# Nanobody edits against a polymerase beta nucleotidyltransferase domain protein

The target is a polymerase beta nucleotidyltransferase domain-containing protein from the Patescibacteria group.

Target sequence: MPRQTHEASLRKALARYRPSRAYLFGSRTRGDADAESDIDLLLIKETSQPFLERLKEFALLLPKDLPRVDAFIYTPEEFETMQERENPLVMRALREGTLLYEASH

Starting nanobody, numbered sequentially: QVQLVESGGGSVQAGGSLRLSCAASGVTISDYILGWFRQAPGKQREFVAAIGSSSGITYYADSVKGRFTITRDNAKNTMYLQMDSLKPEDTAVYYCNALRILGDGGFTLYWGQGTQVTVSS

Folding the sequences together gives this model.
């Protein structure tokens, strides 16, 4: 059973970070995760920051008691390019992922 | 004591290939997001590639996409960067790193010492 408290904490961090969208994928979307399973995220965020700085900024918003978080953060332009080129990660996230957060317009 | 040690650098003609290794000790790399960065003379260090801890998610800078491949071998506690179709603009010192997001505003970040790659035209 997925732990609902992790999801609530994660949604709060996402609401503070304000990506355009965030997808949860991997074992947690298939229902075969346990408490120690990684949290795999694909975030789309408008930013001018280099790759590593995006991860550091997001890390600052995460609560202490989460399992290991793997986050990959793309700009909308990067994501669109990857989608147009049928990047396997993006296609997997769109096909199998759960949309965990989406900014309102 | 944590160490990341790059190897496999050297000189090669344009169009050639090199495989870089990053061997870790004092940490278990399966717990880390792993990355490669490079710094050319007179330039800032720039991102090259990254691979997630468990998911196999990869991310590449546009300048290397399709030519470079990052992989990991958790059993050997080592990651690799296969660099194909090398260009003179790939000349740089290449660094590996290991990042783990800890939450509560924290993370752990280790860097290697670097290995030189030189691509001549």
């Amino acid at each position: 059973m997925p732990r609902q408290t992790h999801e609530a904490s994660l949604r709060k961090a996402l609401a503070r970070y304000r990506p355009s969208r965030a997808y949860l994928f991997g074992s947690r979307t298939r229902g075969d995760a346990d408490a120690e399973s990684d949290i795999d995220l694909l975030l789309i965020k408008e930013t001018s920051q280099p790759f590593l700085e995006r991860l550091k900024e997001f890390a600052l918003l995460l609560p202490k008691d989460l399992p290991r978080v793997d986050a990959f953060i793309y700009t909308p332009e990067e994501f669109e390019t990857m989608q147009e080129r049928e990047n396997p990660l993006v296609m997997r996230a769109l096909r199998e992922g759960t949309l965990l957060y989406e900014a309102s317009h | 004591q944590v160490q990341l040690v790059e190897s496999g650098g050297g000189s090669v003609q344009a169009g050639g290939s090199l495989r870089l290794s990053c061997a870790a000790s004092g940490v278990t790399i399966s717990d880390y997001i792993l990355g490669w960065f490079r710094q050319a003379p007179g330039k800032q260090r720039e991102f090259v590639a990254a691979i997630g801890s468990s998911s196999g998610i990869t991310y590449y800078a546009d300048s290397v996409k399709g030519r470079f491949t990052i992989t990991r071998d958790n059993a050997k506690n080592t990651m690799y960067l296969q660099m194909d179709s090398l260009k003179p603009e790939d000349t740089a010192v290449y660094y590996c790193n290991a990042l783990r997001i800890l939450g509560d505003g924290g993370f752990t970040l280790y860097w290697g010492q670097g290995t030189q790659v030189t691509v001549s035209s």

All structures, and all calls on whether an edit raised, lowered or preserved binding, were computed rather than measured.

## CDR1 and its neighboring loops

Round 1 tried S30R+G52L, and the predicted interaction with the target suffered badly. In the starting baseline, binder S30 had only grazed target R68, and binder G52 lay just within reach of target D70 and F72. The variant could not be placed reliably, so charge repulsion at 30 and crowding at 52 were only possible explanations.

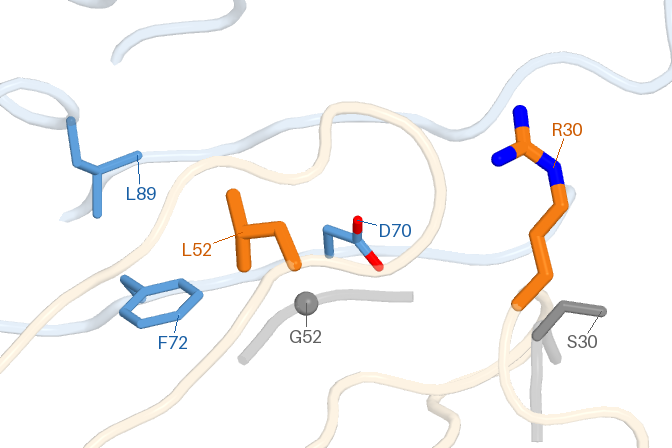
G52L and S30R with target D70, F72 and L89, showing old side chains in gray, new ones in orange and target residues in blue. Dashes in these pictures mark polar contacts in a single prediction; the text counts only contacts that most of the models share.

In round 2, I33T+I101R made predicted binding much weaker. Binder I33 had rested against target D70, and binder I101 against target A59. Both edits replaced a greasy side chain with a polar or charged one, which may have cost hydrophobic contact, but no trustworthy complex emerged to check that against.

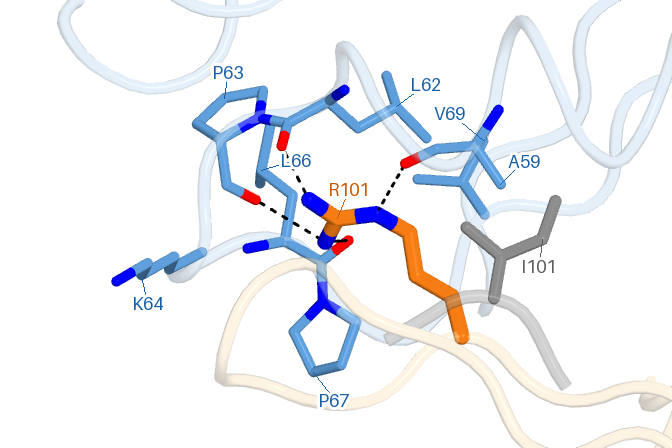
I101R beside target A59, L62, K64 and V69.

## CDR2 and CDR3 near the target's charged residues

Round 3's S55M+F107R variant lost predicted strength against the baseline. Binder M55 leaned on target F25, D40 and R92, where serine had made little contact. Binder R107 still lay along target K56, as the phenylalanine had, but now put two positive charges close together. That repulsion plausibly outweighed anything the methionine added, though neither edit was tested alone.

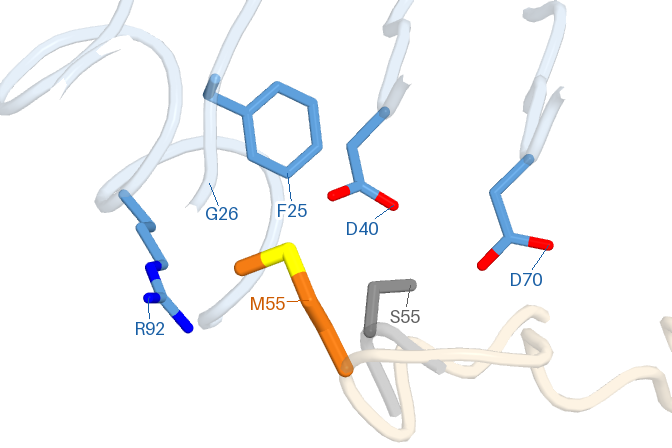
S55M among target F25, D40, D70 and R92.

With S53M+S54T installed in round 4, the nanobody was predicted to be a roughly equivalent binder, and the baseline stayed. The serines' hydrogen bonds to target D38 disappeared, as did the S53 side-chain bond to target D70. Both positions kept their backbone bonds to D70, and M53 settled against target V69 and D70. Either the lost bonds were worth little or new packing made up for them.

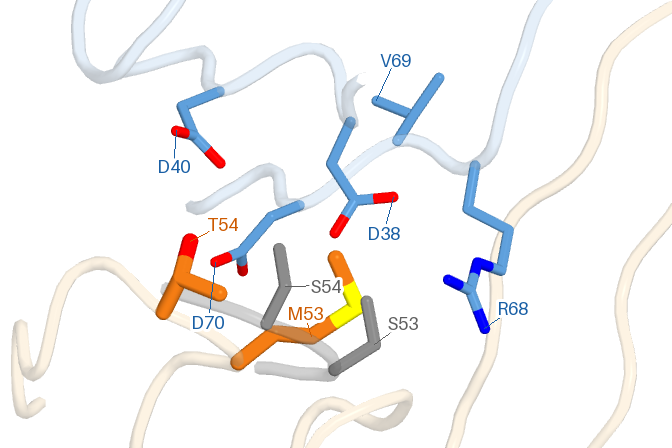
S53M and S54T near target D38, V69 and D70.

In round 5, G52P+L109F was expected to weaken binding severely. Binder G52 had only skimmed target D70 and F72, and binder L109 target L52 and K56. The variant's placement was too uncertain to read contacts from. Proline restricts a backbone that glycine leaves flexible, so it may have distorted CDR2, but F109 could also have contributed.

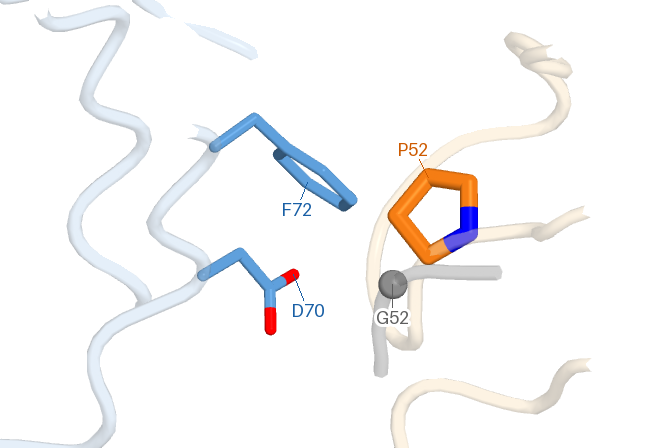
G52P next to target D70 and F72.

Round 6 tested D104Y, and the modelled interaction suffered. Like the aspartate, binder Y104 made a backbone-to-backbone hydrogen bond with target L62 and lay against target K64, so the contacts did not explain the drop. Losing a negative charge near that lysine was one possibility, although there had been no salt bridge.

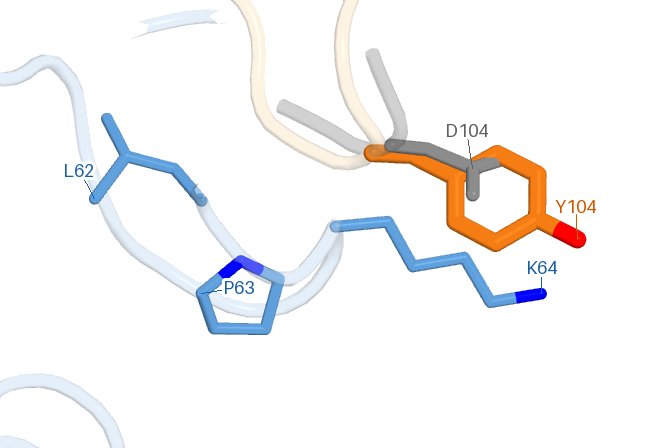
D104Y alongside target L62, P63 and K64.

## The aromatic patch and the helix beside it

In round 7, Y59R+L109P made predicted binding weaker. Binder Y59 had touched target F51, F72 and Y74 and hydrogen-bonded to E78. Arginine kept F72 and Y74, hydrogen-bonded to the latter and reached M82, but lost F51 and the E78 bond. Binder P109 had no consistent target contact. A charge probably suited this aromatic patch poorly, though the proline may also have disturbed CDR3.

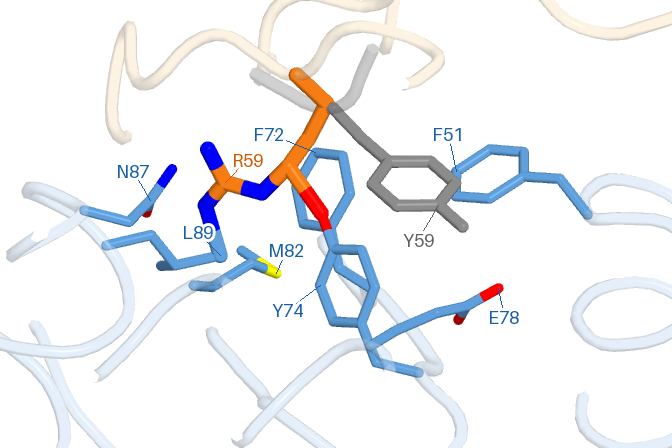
Y59R facing target F51, F72, Y74, E78 and M82.

Round 8's Y59L+L99F variant gained predicted strength over the baseline and replaced it. Binder L59 kept the contacts with target F51, F72 and Y74, and rested against E78 instead of hydrogen-bonding to it. Binder F99 spread across L52, L55 and K56 on the target helix, where leucine had reached just L55. Broader nonpolar coverage was a reasonable explanation, but the credit belonged to the pair.

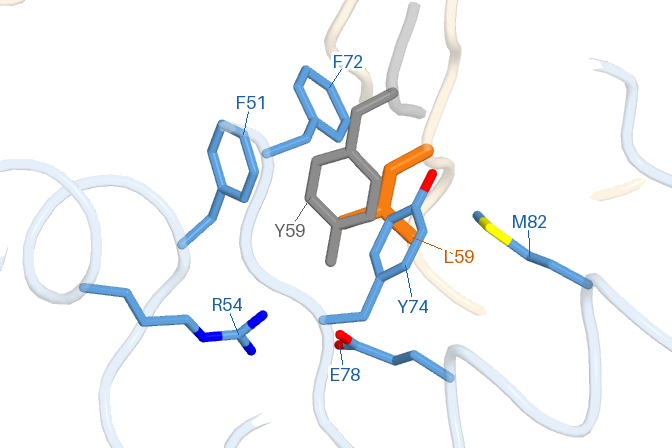
Y59L with target F51, F72, Y74 and E78.

## CDR2 against the target's strands

With G52M installed in round 9, the nanobody was predicted to be a far inferior binder. Methionine pressed against target D70 and F72, where glycine had only brushed F72. Meanwhile binder A50 lost target F51, and binder S55 and I57 both lost target F25. This single edit suggested that a side chain at 52 pushes CDR2 out of position, which also fit the leucine and proline variants.

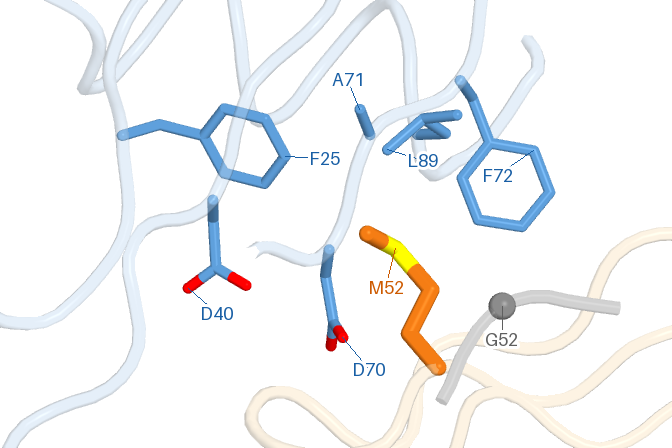
G52M near target F25, D70 and F72.

In round 10, A50I was expected to weaken binding sharply. Isolextra bulk bought no new partners, since isoleucine touched target F51 and F72 just as alanine had. Elsewhere, binder D31 lost its packing with target R68, binder I33 left target F72, and binder S54 lost a hydrogen bond to target D40. The branched side chain probably acted as a wedge in a space that alanine already filled.

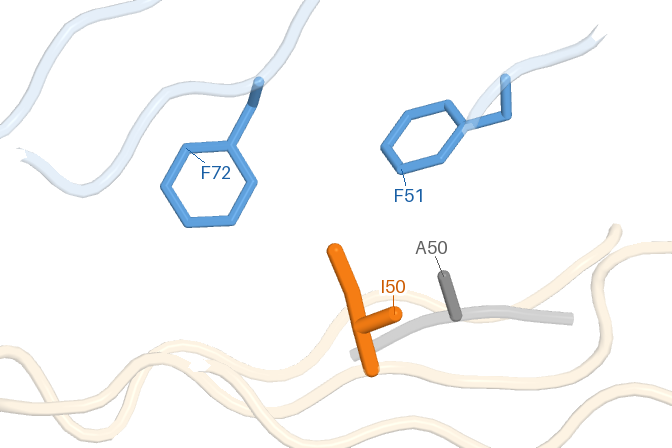
A50I against target F51 and F72.

Round 11 tried I57L+L59V, and the computed interaction suffered. Binder L57 kept target F25 but traded F72 for L89 and R92. The shorter V59 held target F72 and Y74 and picked up L89, while losing F51 and E78. Both positions stayed hydrophobic, so shape and reach seemed to matter as well, although the two effects could not be separated.

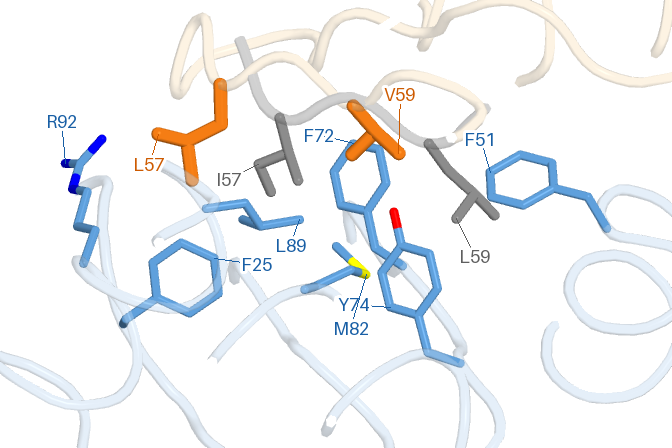
L59V and I57L among target F25, F51, F72, Y74 and L89.

## CDR3 along the helix

In round 12, I101F made predicted binding stronger and became the baseline. Isoleucine had touched target A59, L62 and V69. The phenylalanine kept A59 and V69 and extended to L55, F58, D70 and A71, bridging the helix and the neighboring strand. The ring apparently filled a mostly nonpolar groove that isoleucine had only partly occupied.

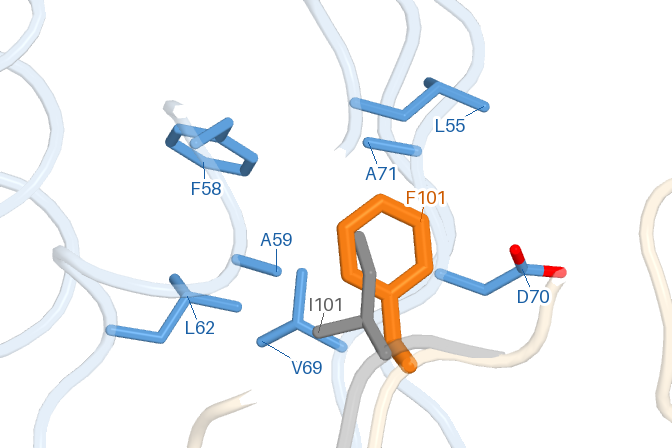
I101F amid target L55, F58, A59, V69 and A71.

Round 13's G52L+F99R variant lost a great deal of predicted strength against the baseline, and no dependable binding arrangement was found. Binder F99 had covered target L52, L55 and K56, so arginine there would bring a positive charge to two leucines and a lysine. However, filling position 52 near target F72 had already proved costly by itself, so the arginine's share was unknown.

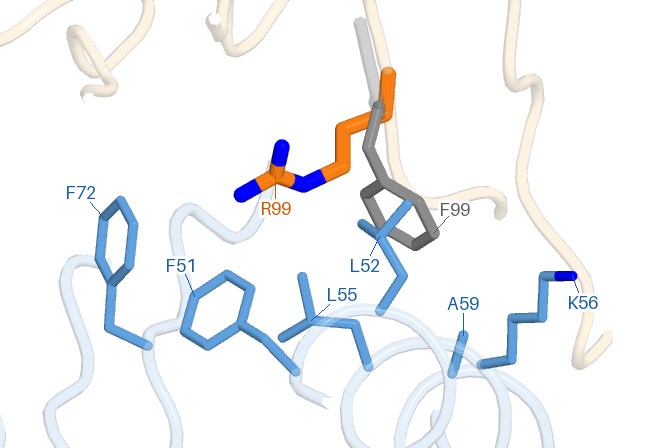
F99R near target L52, L55 and K56.

## The nonpolar surfaces facing CDR2 and CDR3

With I57L+F101I installed in round 14, the nanobody was predicted to be about an equivalent binder, and the baseline was kept. Binder I101 fell back to target A59 and L62, giving up most of the groove. Binder L57 kept target F25 and F72 and exchanged Y74 for L42 and V90. Since F101 had helped on its own, the leucine may have offset its removal. It sat differently here than beside V59 in round 11.

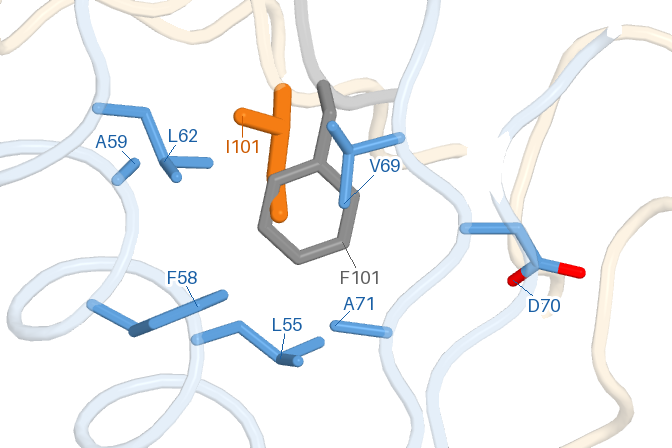
F101I with target L55, F58, A59, L62 and V69.

In round 15, I57F+D104E was expected to improve binding, and the pair was carried forward. Binder F57 kept isoleucine's contacts with target F25, F72 and Y74 and added L42, L89, V90 and A93, a broad hydrophobic pocket well suited to a ring. Binder E104, like the aspartate in the baseline, hardly reached target K64. The contacts pointed to F57 as the likelier contributor, though it was not tested alone.

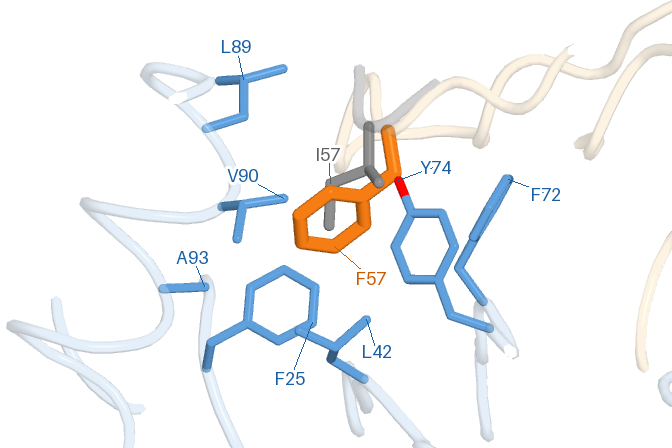
I57F surrounded by target F25, L42, F72, Y74, L89, V90 and A93.

Round 16 tested F57S+L59Y, and the predicted interaction suffered. Of the whole pocket, binder S57 touched only target L89. Binder Y59 kept target F51, F72 and Y74 but swapped E78 for M82, and binder T58 lost its backbone hydrogen bond to Y74. Emptying the pocket was the likeliest cost, and a new salt bridge between binder D31 and target R68 evidently did not cover the losses.

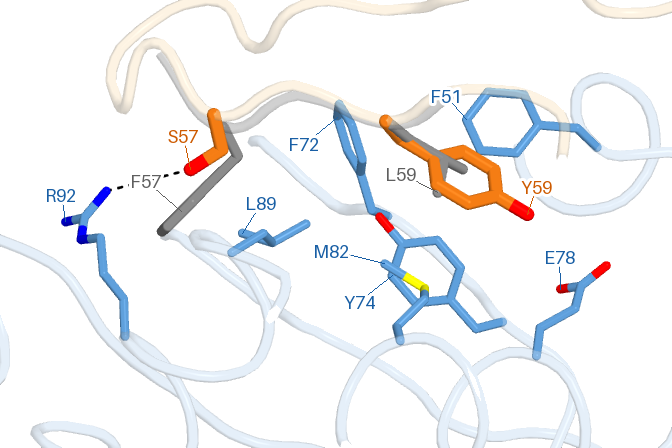
F57S and L59Y with target F51, F72, Y74, M82 and L89, with the old binder overlaid on the new pose.

In round 17, L59H made predicted binding weaker. Histidine still met target F51, F72 and Y74 but lost E78, and the nearby binder F57 slipped away from target Y74 and V90. The more polar ring probably matched this patch less well than leucine and unsettled its neighbor.

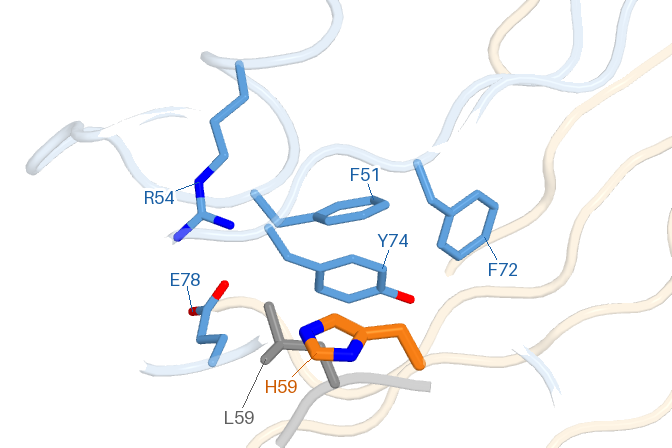
L59H beside target F51, F72, Y74 and E78.

## The whole interface

The best design overall came from round 15 and carried I57F+Y59L+L99F+I101F+D104E. It was predicted to bind far better than the starting nanobody, with a confidently modelled interface.

Final sequence: QVQLVESGGGSVQAGGSLRLSCAASGVTISDYILGWFRQAPGKQREFVAAIGSSSGFTLYADSVKGRFTITRDNAKNTMYLQMDSLKPEDTAVYYCNAFRFLGEGGFTLYWGQGTQVTVSS

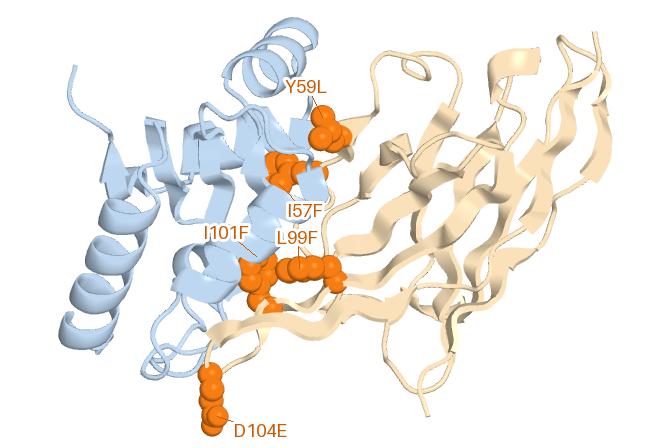
The final complex, with the target in pale blue, the binder in pale orange and the side chains changed from the start as orange spheres.

The predictions favored well-fitted hydrophobic side chains at four binder positions. In CDR2, these were F57 in the pocket around target F25, L42 and V90, and L59 against target F51, F72 and Y74. In CDR3, they were F99 across target L52, L55 and K56, and F101 in the groove by target F58 and V69. F101 had support from a single edit, as did leucine over histidine at 59, while F57 and F99 arrived in pairs. Binder I33, F37, F47, F107, L109 and W111 completed the nonpolar cover over the target's helix.

The predictions also favored keeping G52 and A50 small and, more tentatively, an acidic residue at 104. The serine side chains at 53 and 54 appeared replaceable. The clearest thing to avoid was bulk at 50 or 52, even when it touched the target. Every arginine introduced was also part of a variant with weaker predicted binding, so positive charge near target K56 or on the nonpolar surfaces looked unfavorable, though each came with a second edit.